Nanobody design against 5-carboxymethyl-2-hydroxymuconate isomerase

The target was 5-carboxymethyl-2-hydroxymuconate isomerase from the SAR116 cluster.

Target sequence: MPHTDIKYTSDLEIDIKALMLAIESIILDLDPTAGVCKSRAMKIDEYHHSHINTELRMYATKERDIELINQLTTRVDQKTKSLMRSAAHVTVKLDFTPLPYLTGFFDPSDSN

Starting nanobody, numbered sequentially rather than by an antibody scheme: EVQLVESGGGLVQAGGSLRLSCVASGITADLYSAAWYRQPPGNERDWVATIFLDVLKYADSVKGRFTVSRDNAKNTLYLQMNSLEPEDTATYYCWDRLRSIWGQGTLVTVSS

All structures and outcomes here were computed, not measured.

Trial 1 was I27->T + R97->G, and this binder was expected to bind less avidly than the starting design, which remained the current lead. I27 in CDR1 had no lasting contact with the target. R97 in CDR3 had formed a salt bridge with target E24, rested against L28 and V36, and hydrogen-bonded to the backbone of A34 and G35. Glycine has no side chain to do this, making it the likelier culprit, though the variant could not be placed reliably.

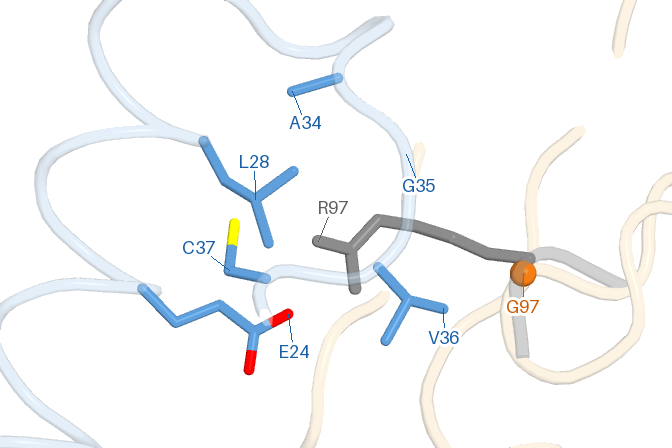
R97->G overlaid on the earlier pose, with the old side chain in gray, the new residue in orange and target E24, L28, A34, G35, V36 and C37 in blue. Here and below, any dashes link polar atoms that lie close in one sampled model; the text counts only contacts that most of the models share.

In trial 2, with F52->Q + R97->I, the modelled complex seemed more loosely bound than the current lead's. F52 in CDR2 had lain against target helix residues E24, S25 and L28. Glutamine gave up that aromatic surface, while isoleucine removed the charge and side-chain hydrogen bond donors of R97. No dependable pose emerged, and either loss could have mattered.

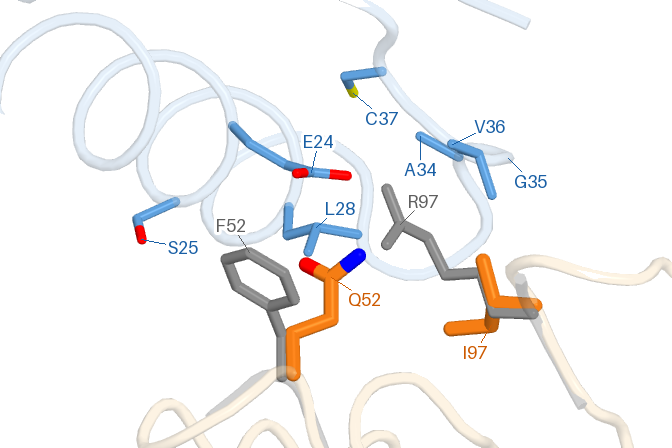
F52->Q + R97->I overlaid on the earlier pose, near target E24, S25, L28, A34, G35 and V36.

For trial 3, F52->L + R97->M, predicted affinity was compromised. Leucine kept binder position 52 hydrophobic, and methionine resembles the flexible stem of arginine, but it cannot form a salt bridge with target E24. The new contacts were uncertain, so it was only an inference that nonpolar packing was not enough.

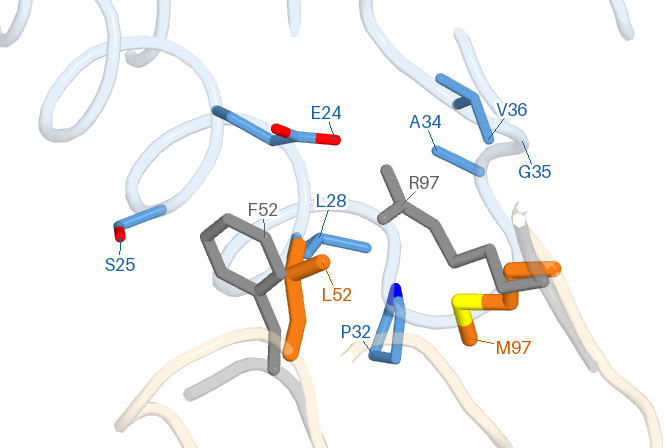
F52->L + R97->M overlaid on the earlier pose, near target E24, S25, L28, P32 and V36.

Trial 4, L53->F + R97->K, was computed to be unfavorable for binding and gave no trustworthy pose. L53 in CDR2 had touched target L21. Lysine preserved the charge at binder position 97, but lacks the broad guanidinium group that lets arginine engage a carboxylate and backbone carbonyls together. That difference, or the bulkier ring at 53, may have been responsible.

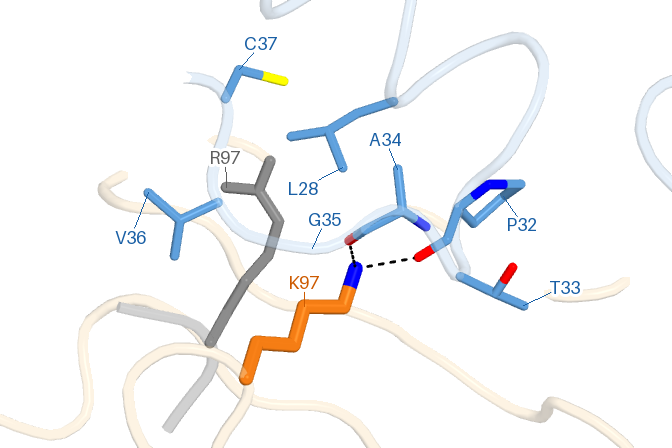
R97->K beside target L28 and the loop from P32 to C37.

Trial 5, R99->F, brought a decline from the current lead in predicted affinity. R99 in CDR3 had leaned on target F105. Two aromatic rings can stack, but no reliable arrangement was found here. Arginine may have suited this loop better because it can offer a ring both a flat face and a positive charge.

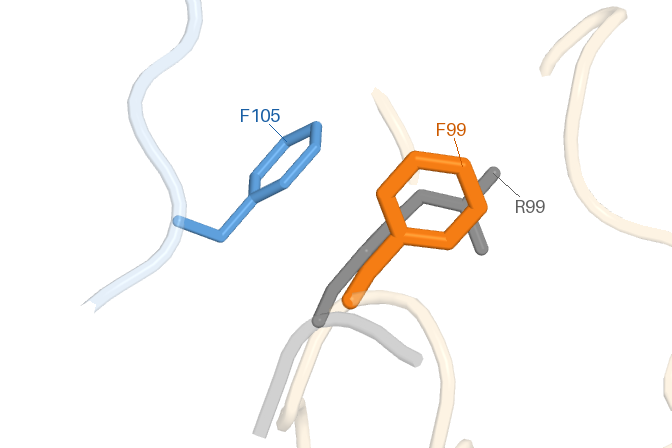
R99->F beside target F105.

Once T28->G + K57->L was introduced in trial 6, the binder was predicted to hold the target more loosely. Binder T28 in CDR1 had no persistent contact, whereas K57 in CDR2 had formed a salt bridge with target D29 and touched P32. Losing that charge pair was a plausible cause, although glycine could also have loosened CDR1, and the variant's placement was unclear.

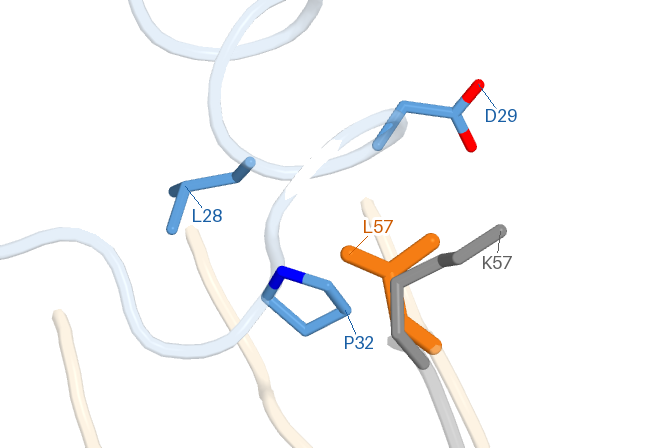
K57->L near target L28, D29 and P32.

The trial 7 binder, with R97->I alone, was expected to bind less avidly than the current lead. This showed that replacing the arginine was enough to hurt the prediction. No convincing pose was obtained, but a short, branched hydrocarbon has no way to reproduce the polar bonds to target E24, A34 and G35.

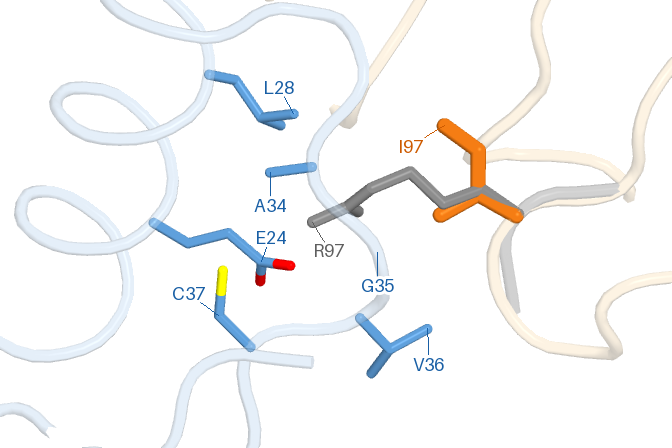
R97->I overlaid on the earlier pose, near target E24, L28 and A34 to C37.

With T50->Y + R97->L in trial 8, the computed complex appeared less tightly bound, and its geometry was unresolved. T50 in CDR2 had hydrogen-bonded to the backbone of target P32. Tyrosine carries its hydroxyl much farther out, on a bulky ring, and leucine again removed the polar end of R97. Their effects could not be separated.

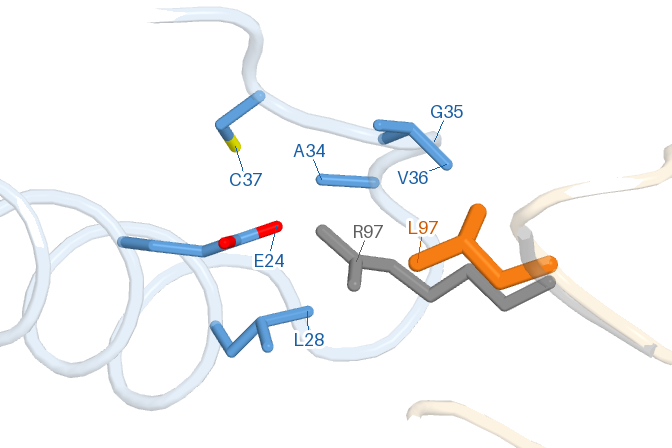
R97->L overlaid on the earlier pose, near target E24, L28 and A34 to C37.

For T50->F in trial 9, predicted affinity was impaired. Phenylalanine lacks the hydroxyl that threonine could offer the backbone of target P32, and it needs far more room. The ring may have crowded target L28 and P32, though there was no firm pose to confirm it.

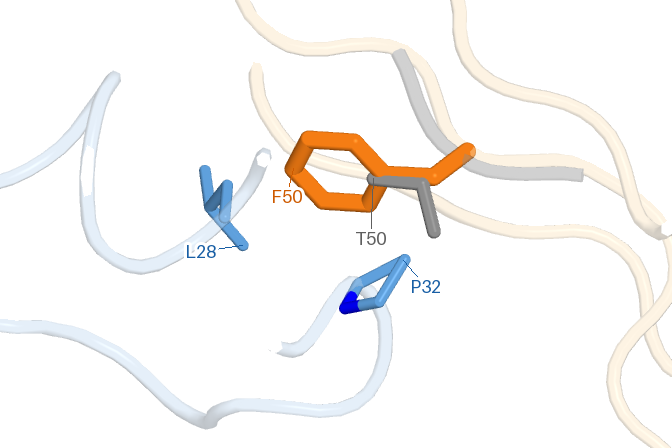
T50->F overlaid on the earlier pose, beside target L28 and P32.

Trial 10, F52->L + W95->T, was predicted to be unfavorable for binding, so the starting design was still the current lead. W95 in CDR3 had not steadily touched the target, and the variant's contacts could not be established. Leucine may have covered less of the target helix than F52, or the tryptophan may have supported the binder's own loop.

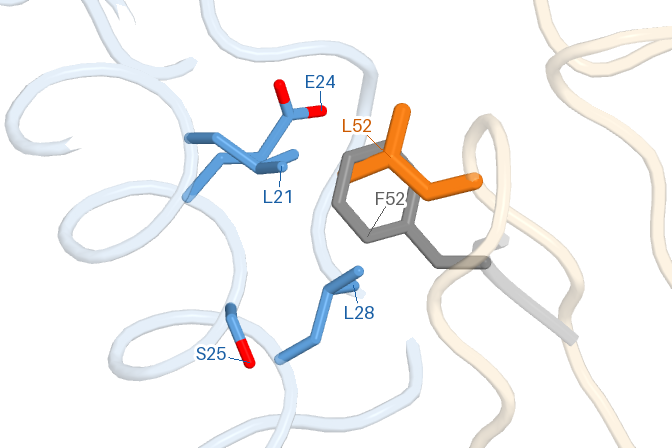
F52->L beside target L21, E24, S25 and L28.

Trial 11, T50->L + S100->M, gave a predicted improvement in affinity and became the current lead. Binder L50 exchanged the hydrogen bond to target P32 for nonpolar contact with target L28. In CDR3, S100 had only grazed target M1, whereas the longer M100 lay against M1, G104 and F105. The added hydrophobic packing apparently outweighed both the lost bond and the loss of binder K57's contact with P32, but neither edit could be credited alone.

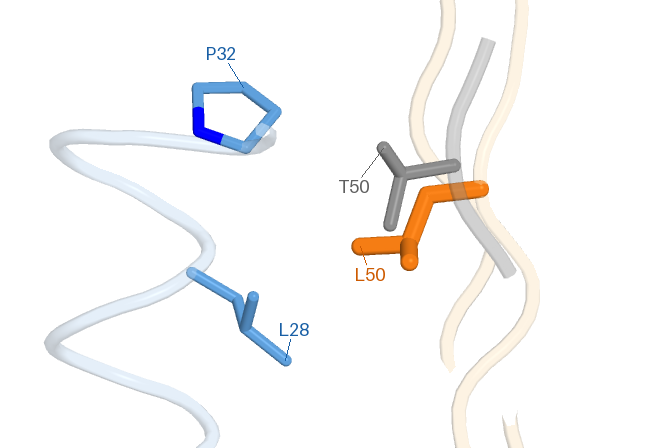
T50->L beside target L28 and P32.

Once I27->L + R99->D was made in trial 12, the binder was predicted to bind far more loosely than the current lead, with no credible pose. Binder I27 had no regular target partner, while R99 had rested on target F105. Aspartate is short and negative, a poor match for an aromatic face in a loop that also carries D107, so it was the more suspect edit.

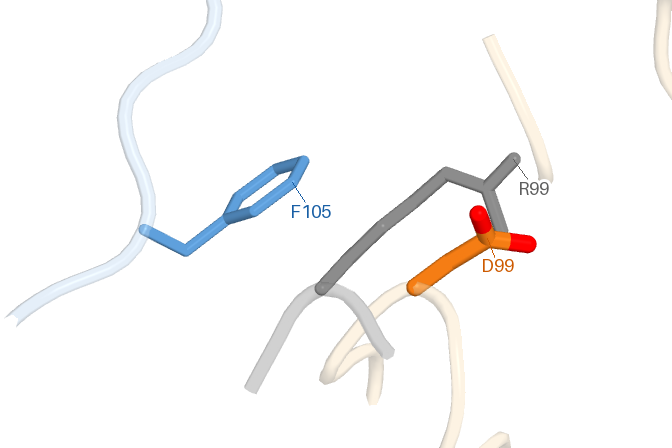
R99->D beside target F105.

The trial 13 binder, with F52->W, was expected to bind more avidly than the current lead and replaced it. In the preceding lead, F52 had touched target E24 and L28. W52 kept those contacts and also reached L21 and S25. The larger indole probably helped by spanning more of the helix face.

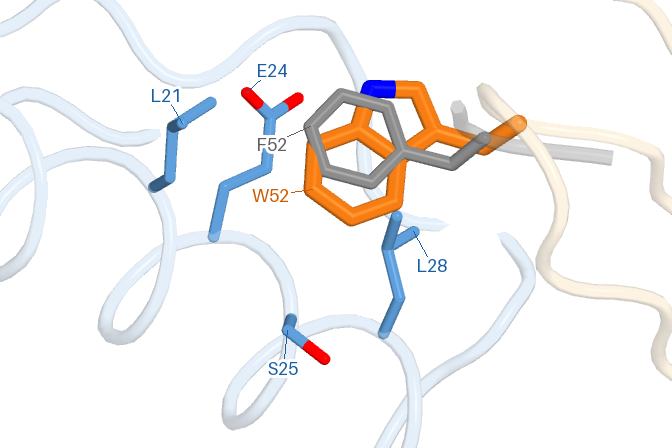
F52->W beside target L21, E24, S25 and L28.

With R97->W in trial 14, the modelled complex seemed much more loosely bound. Binder R97 had still linked target E24 to the backbone of A34 and G35 while lying against L28 and V36. Tryptophan is rigid and uncharged, and presumably could not rebuild that network. Where it would sit remained uncertain.

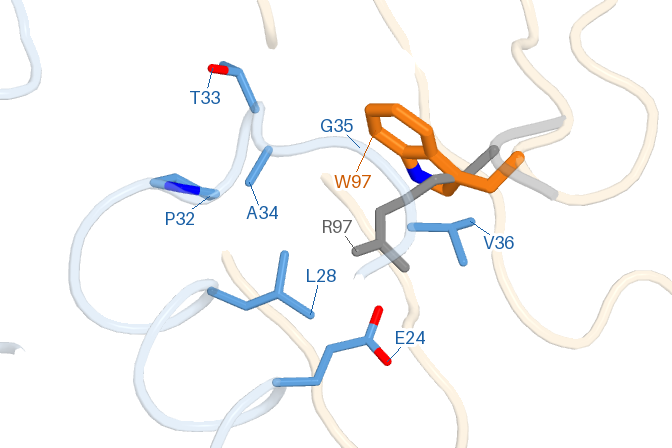
R97->W overlaid on the earlier pose, near target E24, L28 and P32 to V36.

For L50->W in trial 15, predicted affinity was severely compromised. Binder L50 had fitted against target L28, and the tryptophan variant found no settled placement. Together with the phenylalanine and tyrosine variants, this suggested room for a medium aliphatic side chain but not an aromatic ring.

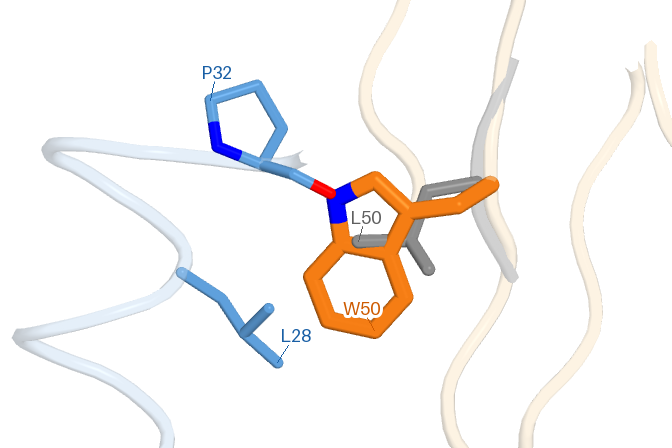
L50->W overlaid on the earlier pose, beside target L28 and P32.

Trial 16, W52->N + R99->M, was computed to be strongly unfavorable for binding. Asparagine was probably too small and polar to replace binder W52 across target L21, E24, S25 and L28, while methionine removed the positive charge next to target F105. With paired edits and no reliable pose, the cost could not be apportioned.

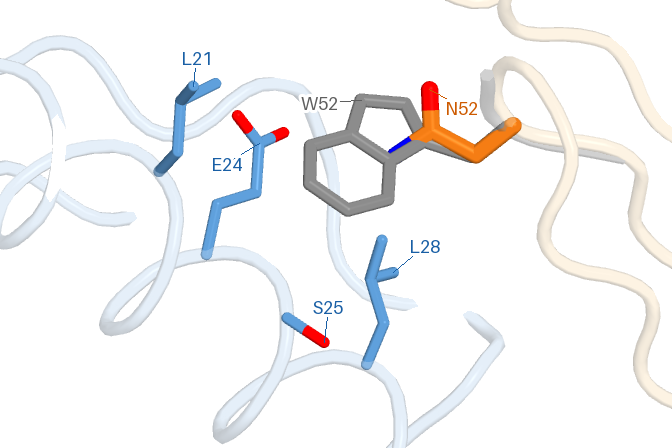
W52->N overlaid on the earlier pose, beside target L21, E24, S25 and L28.

Trial 17, V55->L + L98->T, improved on the current lead in predicted affinity, and both edits were carried forward. V55 in CDR2 had no stable contact in the preceding lead, but the longer L55 reached target L28. In CDR3, L98 had pressed on target F105, whereas T98 only brushed V36 and F105. Elsewhere, binder K57 gained a hydrogen bond to the backbone of target D29 and recovered its contact with P32, and binder R99 gained a salt bridge with target D107. The interface may have settled more closely as a whole.

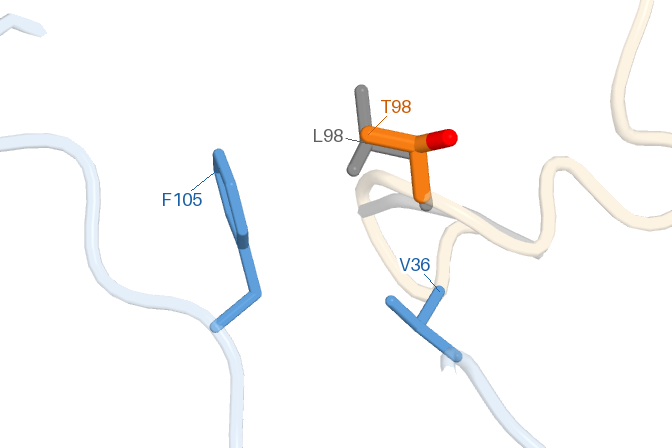
L98->T near target V36 and F105.

Once L55->V was applied in trial 18, the binder was predicted to hold the target more loosely, so L55 was kept. Valine no longer reached target L28. Binder L50 and K57 also lost contact with target P32, and K57 lost its hydrogen bond to the D29 backbone. Because T98 stayed in place, this reversal isolated a benefit of L55, whose extra length seemed to support its neighbors as well.

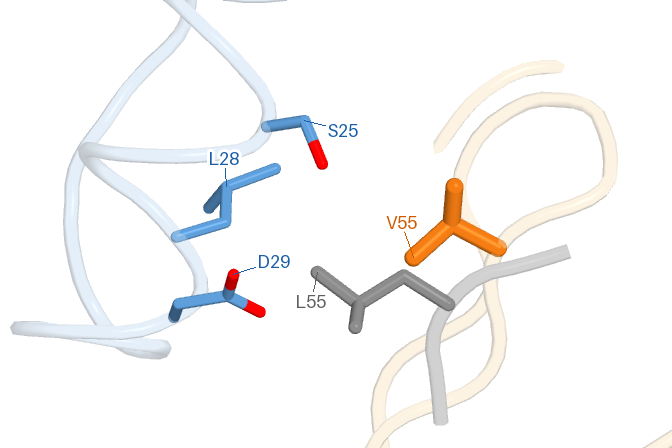
L55->V near target S25, L28 and D29.

The trial 19 binder, with W52->R + T98->H, was expected to bind far less avidly than the current lead. Arginine could in principle pair with target E24, but it sacrificed the broad ring that had covered the helix. Histidine added bulk where binder T98 had only skimmed target V36 and F105. The variant could not be positioned with confidence, and either edit may have contributed.

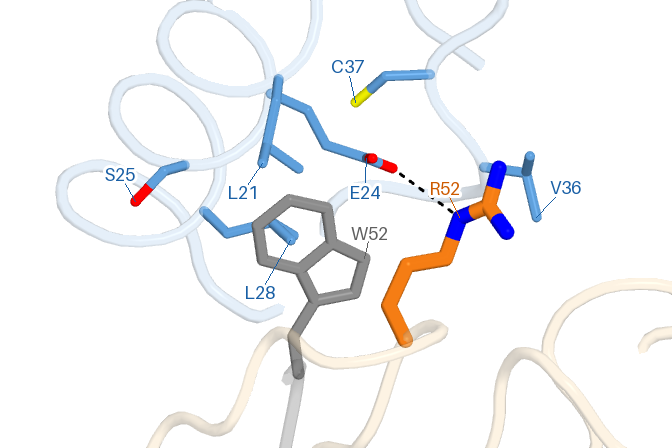
W52->R near target L21, E24, S25, L28, V36 and C37.

The best design was that of trial 17, carrying T50->L + F52->W + V55->L + L98->T + S100->M. It was predicted to bind far better than the starting design, and its interface was modelled with moderate confidence.

Final sequence: EVQLVESGGGLVQAGGSLRLSCVASGITADLYSAAWYRQPPGNERDWVALIWLDLLKYADSVKGRFTVSRDNAKNTLYLQMNSLEPEDTATYYCWDRTRMIWGQGTLVTVSS

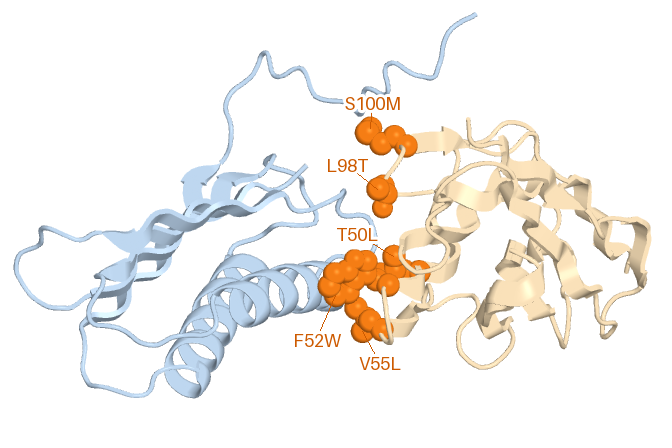
The whole final complex, with the target in pale blue, the binder in pale orange and the side chains that differ from the start as orange spheres.

The predictions favored a binder that covered the target helix with well-sized hydrophobic side chains: tryptophan at 52 across target L21, E24, S25 and L28, leucine at 50 against L28 and P32, and leucine at 55 against L28. Binder framework residue W47, which was never varied, lay on target P32 and T33. Methionine at 100 reached target M1, G104 and F105, although neither it nor T98 was tested alone.

Around that packing, the predictions favored keeping the binder's positive residues. The clearest case was R97, which tied target E24 to the backbone of A34 and G35. K57 paired with target D29, and R99 engaged target F105 and D107. The changes to avoid were any of the tested replacements of R97, aromatic rings at 50, phenylalanine at 99 and a return to valine at 55. Nonaromatic residues at 52, leucine at 57, and aspartate or methionine at 99 also fared poorly in the predictions, though always alongside another edit.